Substitutions in a nanobody against an archaeal core-binding domain

The starting design is a 119-residue nanobody (VHH) that sits against helices and a short strand of a core-binding (CB) domain-containing protein from Thaumarchaeota archaeon RBG_16_49_8. All structures and binding outcomes here come from computer prediction, not experiment.

Target sequence: MEKSVSDFESVQKWKEHLAPRVSHMAVENYLWALGVFCNWAKKNPDELILEMVKSASSEDFKTSSSSRIMAYQLQDRSTTKRSKALIVKALASFYENNRVTIGD

Starting design: QVQLQESGGGLVQAGGSLRLSCAASGSISGLYRMGWYRQAPGKLRELVAAINSDGSADYADSVKGRFTISRDNAKNTVYLQMNSLKAEDTAVYYCNALESTRYGFVAYWGQGTQVTVSS

Backbone model:
């Protein structure tokens, strides 16, 4: 069995952010949503972040992650409209809590 | 804060070898990942090779079998051994380090070193 999405560094960071803000059930729904997105993208959660590293700025990260989510919105035919809305919301939260910034 | 300094670039004939070095200003054993990207004129920066905190390595398909990434924690240095060089390997090579932080990642970049492969 492949690693659970919870085993990845990016997901641990995201869960720490979510835990004081939302219910346990909401966390589970967000993890499910990430799993669906990862399966569509054929990438694990850390790979989703790593593909953005080649960007040179925080604006590039936001643009690139938004474009990735938009591609899912337009291309995925395997989920309902309601589920897709949840997945889009969850992924926006996931990327925001895993921003790649440029160090000095 | 991590400062990265590349060395080892230069001009080499096709089929030849070069070894790039990236010296870090501090311990590399705690970094999430270090690696090499390259950018040829008019092209997007692309991953070449990376070494993860657990010691595993990732390679671009175009360099598998020819390039080897390694690290020396005592010297805080990452190496890229480049064998069987081809003209298409010509690019500026950038060292990259990723630091995992509480709320994301911080990417550090070196200034780049030119590798030119002549036919």
């Amino acid at each position: 069995m492949e690693k659970s999405v919870s085993d990845f560094e990016s997901v641990q960071k995201w869960k720490e952010h979510l835990a004081p803000r939302v219910s346990h059930m909401a966390v589970e729904n967000y993890l499910w949503a990430l799993g669906v997105f990862c399966n569509w993208a054929k990438k694990n959660p850390d790979e989703l972040i790593l593909e953005m590293v080649k960007s040179a700025s925080s604006e590039d990260f936001k643009t690139s992650s938004s474009s990735r989510i938009m591609a899912y919105q337009l291309q995925d035919r395997s989920t309902t409209k309601r589920s897709k809305a949840l997945i889009v919301k969850a992924l926006a939260s996931f990327y925001e809590n895993n921003r790649v910034t440029i160090g000095d | 804060q991590v400062q990265l300094q590349e060395s080892g670039g230069g001009l080499v004939q096709a089929g030849g070898s070069l070894r790039l070095s990236c010296a870090a200003s501090g311990s590399i054993s705690g970094l999430y990942r270090m690696g090499w990207y390259r950018q040829a004129p008019g092209k997007l920066r692309e991953l070449v090779a990376a070494i993860n905190s657990d010691g595993s390595a990732d390679y671009a398909d175009s360099v598998k079998g020819r390039f080897t990434i390694s690290r020396d924690n005592a010297k805080n240095t990452v190496y890229l051994q480049m064998n069987s060089l081809k003209a298409e390997d010509t690019a500026v090579y950038y060292c990259n380090a990723l630091e995992s932080t509480r709320y994301g990642f911080v990417a550090y970049w070196g200034q780049g070193t030119q590798v030119t492969v002549s036919s």

Numbering runs sequentially along each chain, with no antibody scheme. CDR3 makes most of the contacts. Its F105 and A107 form backbone hydrogen bonds along the target's R99 to G103, while the F105 ring lies among target E9, K13, I49, N98 and V100. Binder Y32, R33 and L98 meet the target helix carrying D46, L50 and V53. Each round modifies the working design, meaning the best one so far.

Round 1 makes L98→A, R102→A and Y103→L in CDR3, and the variant is predicted to bind far worse. No reliable pose emerges. Binder R102 and Y103 only graze the target, whereas L98 rests on target V53, so shortening it may leave a hydrophobic gap. The starting design stays.

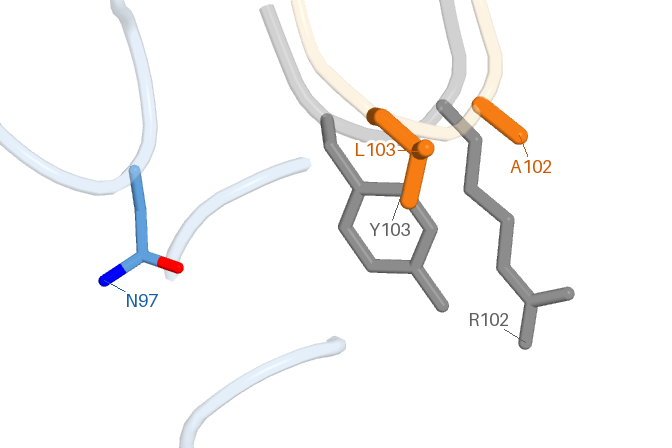
Y103→L and R102→A overlaid on the earlier pose near target N97, with old side chains gray, new ones orange and target residues blue. Throughout, dashed lines are the polar contacts of just the one model drawn; the text follows the consensus of the predictions, so the two can differ.

Round 2 combines R33→G, S100→Y and G104→E, which is expected to reduce affinity sharply. The model cannot place this variant with confidence. Glycine removes the side chain lying on target L50, tyrosine is bulky for the spot where serine hydrogen-bonds to target E9 and K13, and glutamate may crowd the loop where its backbone meets that lysine.

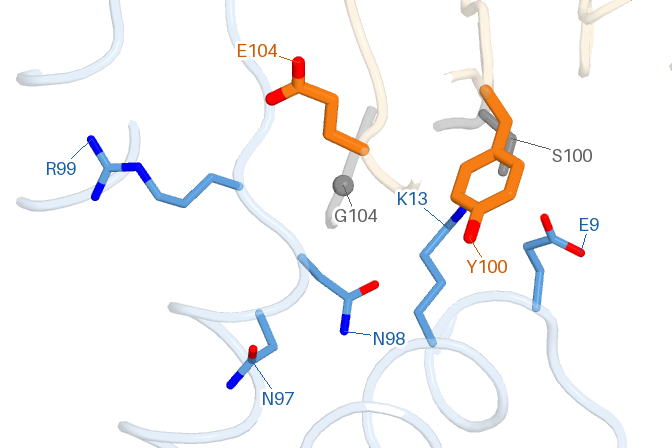
S100→Y and G104→E overlaid on the earlier pose, with target E9, K13, N97, N98 and R99.

Round 3 brings Y32→W, T101→R and V106→R, and the result is predicted to bind better. Tyrosine touched target E9 and hydrogen-bonded to D46; the larger tryptophan packs against both and reaches L50. Binder R101 retains the backbone bond to target K13, and R106 lies on target I102 and G103, which valine only brushed. Binder G104 also gains a backbone bond to target N97. Broader packing plausibly helps, though the credit cannot be divided. All three substitutions enter the working design.

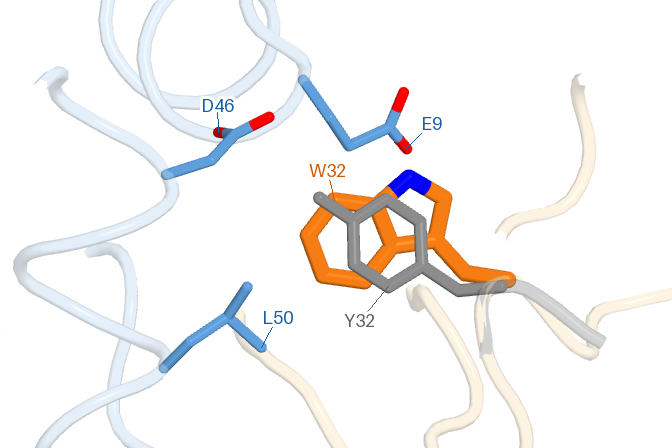
Y32→W beside target E9, D46 and L50.

Round 4 tries G104→T and A107→G, with a large expected reduction in affinity. There is no dependable pose to inspect. Both binder positions work through their backbones, 104 with target K13 and N97, and 107 with target T101 and G103. Threonine may restrict a bend that glycine allows, while a new glycine may loosen the strand pairing.

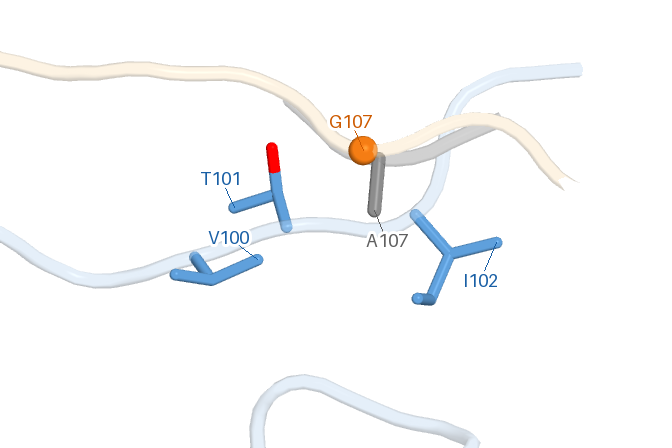
A107→G overlaid on the earlier pose, next to target V100, T101 and I102.

Round 5 pairs W32→F with Y103→G and is predicted to bind much worse. Its placement is uncertain. Phenylalanine offers less surface than tryptophan to target E9, D46 and L50, and glycine removes the ring resting on target N97. Either could matter.

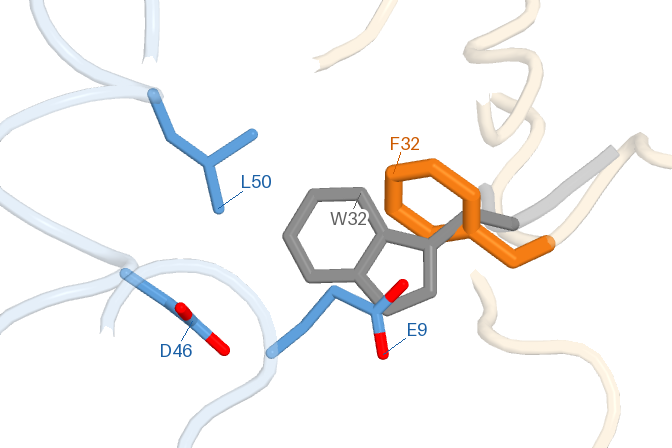
W32→F overlaid on the earlier pose, with target E9, D46 and L50.

In round 6, S100→T, F105→L and R106→H are expected to reduce affinity greatly. Threonine touches target K13 but loses serine's hydrogen bonds. Leucine preserves the backbone pairing, yet packs only on target V100, giving up E9, K13, I49 and N98. Histidine adds bonds to target T101 and G103, apparently too little to compensate. Binder W32 also slips off target E9 and D46.

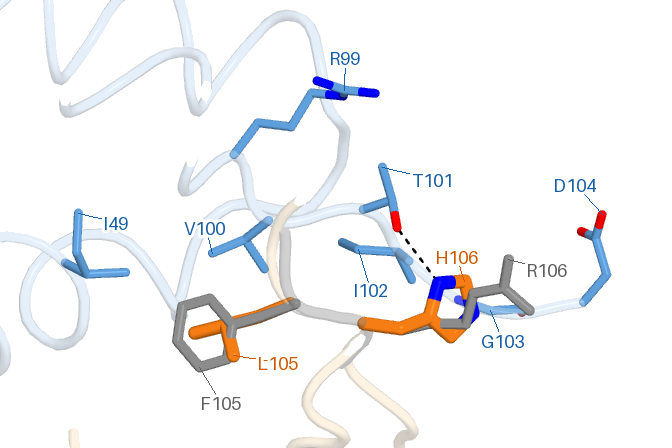
F105→L and R106→H with target I49 and the stretch from R99 to D104.

Round 7 introduces F105→R and A107→R, and predicted affinity is essentially unchanged. Binder R105 forms a salt bridge with target E9, hydrogen-bonds to N98 and lies along K13 and V100. Binder R107 reaches the backbone of target V53 and S55, and the strand pairing survives. Meanwhile binder W32 trades target E9 and D46 for I49, and S100 loses its bond to target K13. Gains and losses seem to cancel, and the round 3 design stays.

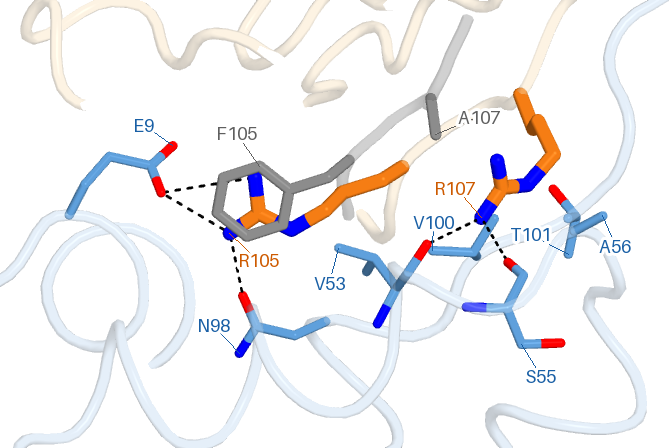
F105→R and A107→R among target E9, V53, S55, A56, N98, V100 and T101.

With L98→F and F105→Y, the round 8 variant is predicted to bind far worse. No convincing complex forms in the model. Phenylalanine may be too bulky against target V53, and the added hydroxyl may fit poorly in the site lined by target I49 and N98.

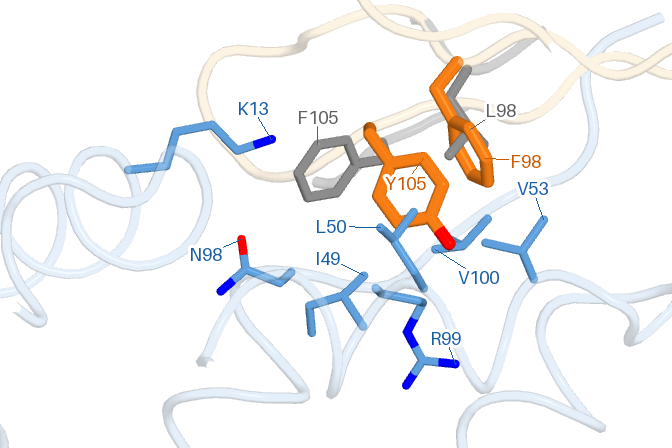
F105→Y and L98→F overlaid on the earlier pose, with target K13, I49, L50, V53 and N98 to V100.

Round 9 tests R102→Y, G104→D and R106→S, and affinity is expected to fall steeply. The pose is unresolved. Binder R102 had little contact to lose, but serine is probably too short to cover target I102 and G103. Aspartate, like glutamate and threonine earlier, puts a side chain where glycine lets the loop approach target K13 and N97.

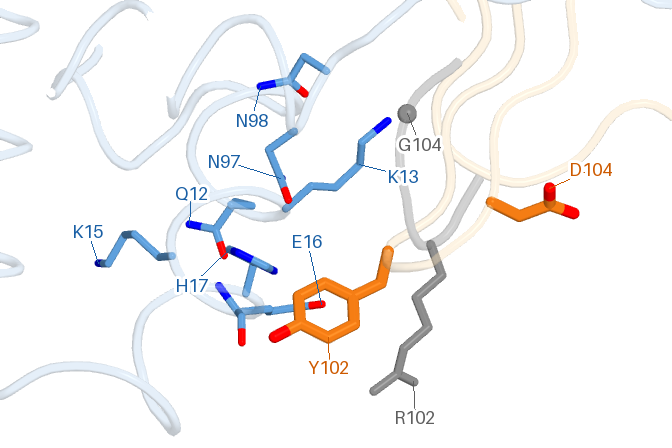
R102→Y and G104→D overlaid on the earlier pose, near target K13, E16, H17, N97 and N98.

Round 10 makes R33→N in CDR1 and Y108→F in CDR3, giving a design predicted to bind much worse. The nanobody adopts a different pose. Asparagine hydrogen-bonds to target E47, whereas arginine lay on L50, and phenylalanine lacks tyrosine's steady contact with target G103. The old contacts may have helped set the orientation.

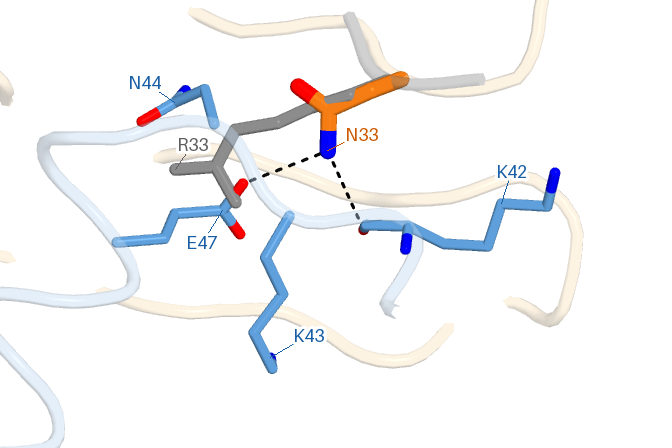
R33→N, with the old binder overlaid on the new pose, near target K42, K43, N44 and E47.

Round 11 makes L98→I and Y103→I, which is expected to enhance affinity. Binder I98 packs on target V53 as leucine did, and I103 only skims target N97 and R99, where tyrosine rested on N97. Binder R106 gains a hydrogen bond to target T101. These small changes explain little, though isoleucine's branching near the backbone may steady the loop. Both substitutions join the working design.

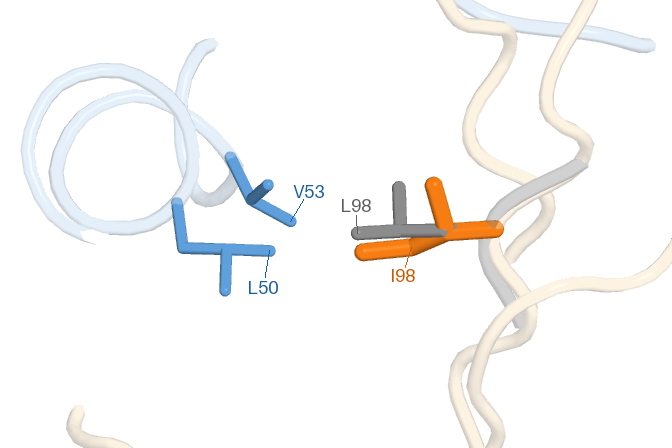
L98→I beside target L50 and V53.

In round 12, F105→S with R106→L is predicted to bind far worse. No trustworthy pose results. Serine could hardly fill the space the ring occupies among target E9, S10, K13, I49 and N98, and leucine's side chain cannot hydrogen-bond to target T101.

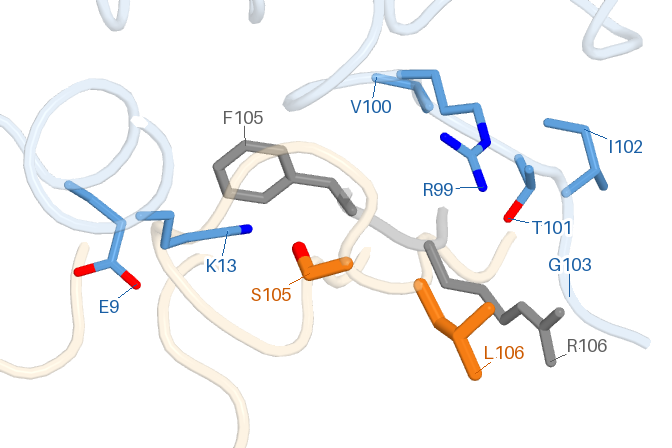
F105→S and R106→L overlaid on the earlier pose, with target E9, K13 and R99 to G103.

Round 13 applies R102→P and Y108→L, and a large reduction in affinity is expected. Proline grazes target K13 as arginine did, and leucine still touches target G103. Binder R106 loses its bond to target T101, but the contacts hardly account for so large a drop. Proline may strain the loop.

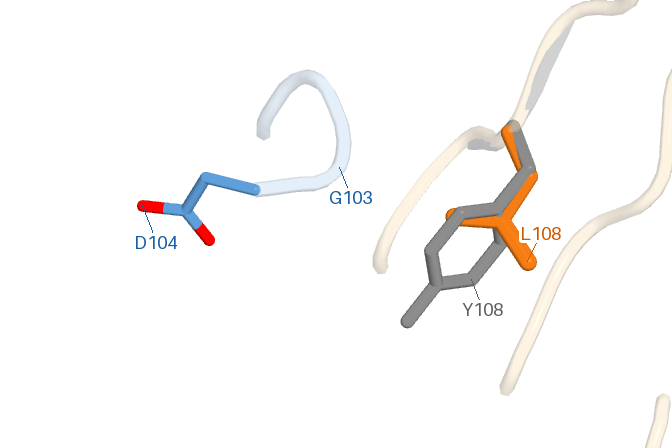
Y108→L next to target G103 and D104.

Round 14 combines S100→T and R102→I, and the variant is predicted to bind worse. As in round 6, threonine touches target K13 without serine's hydrogen bonds to E9 and K13, suggesting that the extra methyl group misplaces the hydroxyl. Binder I102 gains a backbone bond to target K13, while R106 loses its bond to target T101.

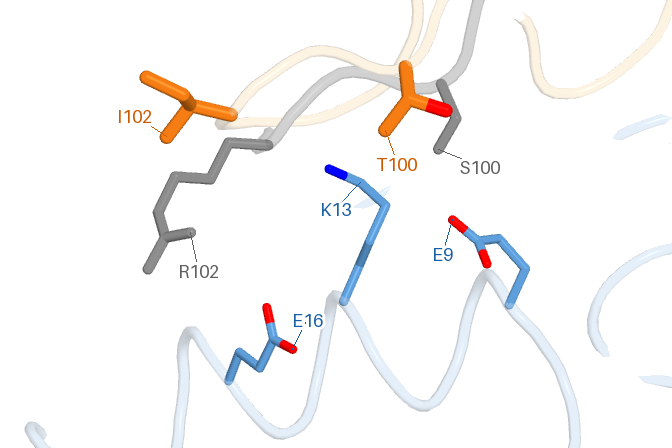
S100→T and R102→I near target E9, K13 and E16.

Round 15 changes all three CDRs through L31→I, D58→L and I103→G, which is expected to reduce affinity substantially. Binder position 31 still makes no steady contact, L58 newly packs on target E47 and L50, and R33 gains a salt bridge to target D46. However, binder G104, F105 and R106 lose contacts with target N97, E9 and T101, respectively. Glycine at 103 may make CDR3 too flexible.

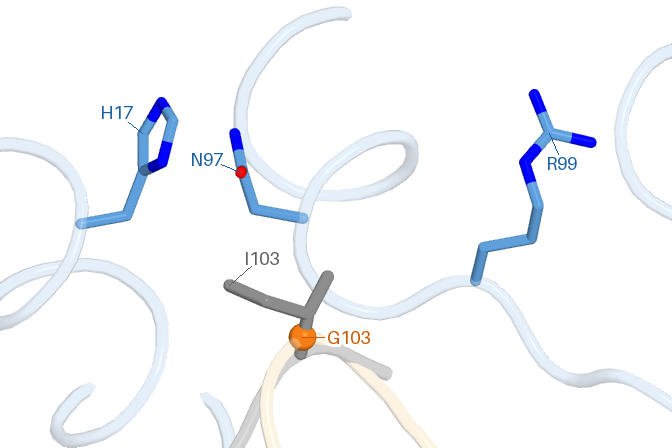
I103→G near target H17, N97 and R99.

Round 16 substitutes R33→S, S100→P and F105→V, for a design predicted to bind far worse. The model settles on no clear pose. Serine is probably too short to reach target L50, proline has no hydroxyl for target E9 and K13, and valine would leave much of the ring's site empty.

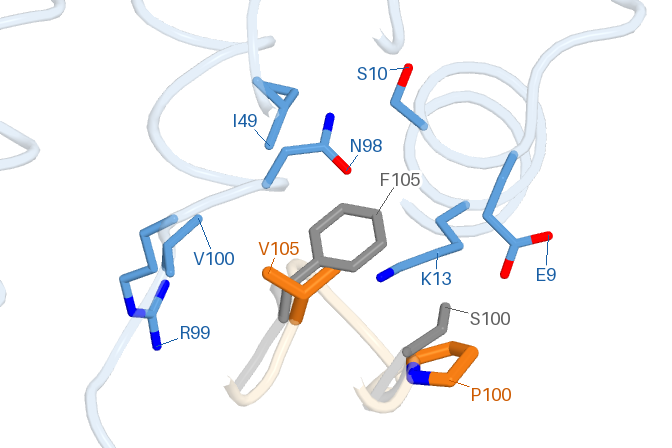
F105→V and S100→P overlaid on the earlier pose, with target E9, S10, K13, I49 and N98 to V100.

For round 17, W32→M and I103→L bring a large expected loss of affinity. Methionine only brushes target E9, where tryptophan spanned E9, D46 and L50, and leucine makes no steady contact. Binder G104 loses its bond to target N97, and F105 leaves target E9. A flexible chain seems a poor replacement for the broad ring.

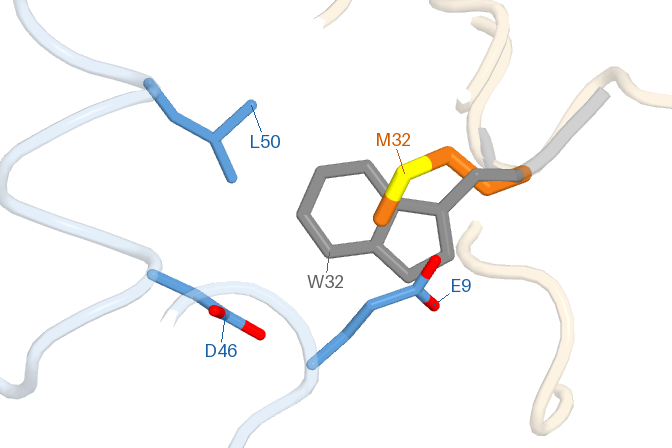
W32→M with target E9, D46 and L50.

Round 18 makes S100→N, R102→H and F105→M, and is predicted to bind much worse. Asparagine keeps the hydrogen bonds to target E9 and K13, and histidine grazes K13 as arginine did. Methionine holds the backbone pairing but loses all of the ring's packing, which is the likeliest cause.

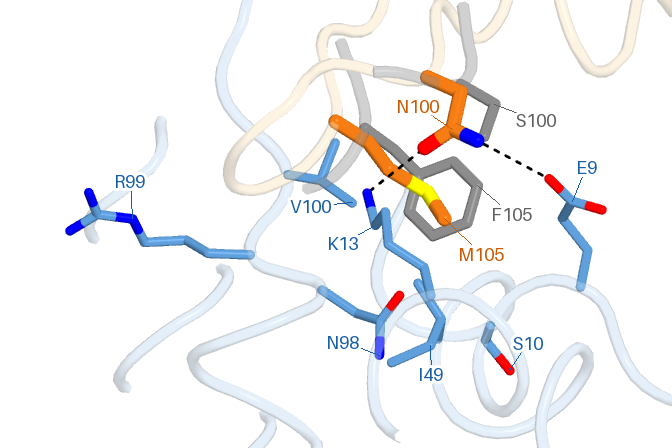
F105→M and S100→N among target E9, S10, K13, I49 and N98 to V100.

The best design overall is the one from round 11, carrying Y32→W, L98→I, T101→R, Y103→I and V106→R. It has a confidently modelled interface and is predicted to bind far better than the start.

Final design: QVQLQESGGGLVQAGGSLRLSCAASGSISGLWRMGWYRQAPGKLRELVAAINSDGSADYADSVKGRFTISRDNAKNTVYLQMNSLKAEDTAVYYCNAIESRRIGFRAYWGQGTQVTVSS

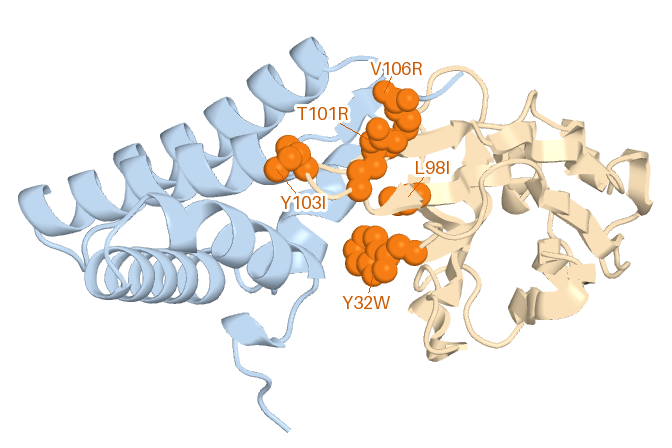
The whole final complex, with the target pale blue, the binder pale orange and side chains that differ from the start as orange spheres.

Against this target, the predictions favor a CDR3 that pairs with target R99 to G103 through the backbone of binder 105 and 107. Position 105 also needs a side chain that engages the site around target E9, K13 and N98. Phenylalanine does so, and arginine was comparable when accompanied by R107. Elsewhere on the binder, the preferred choices are tryptophan at 32 across target E9, D46 and L50, arginine at 33 on target L50, and isoleucine at 98 on target V53. Serine at 100 bonds to target E9 and K13, and arginine at 106 lies along target T101 to G103. The best design also has arginine at 101, isoleucine at 103, glycine at 104 and tyrosine at 108.

The predictions argue against smaller side chains at binder 32, 33 or 105, threonine at 100, glycine at 103, proline in CDR3 and any of the side chains tried at 104. Every round changed several residues, so these preferences are inferred from combinations.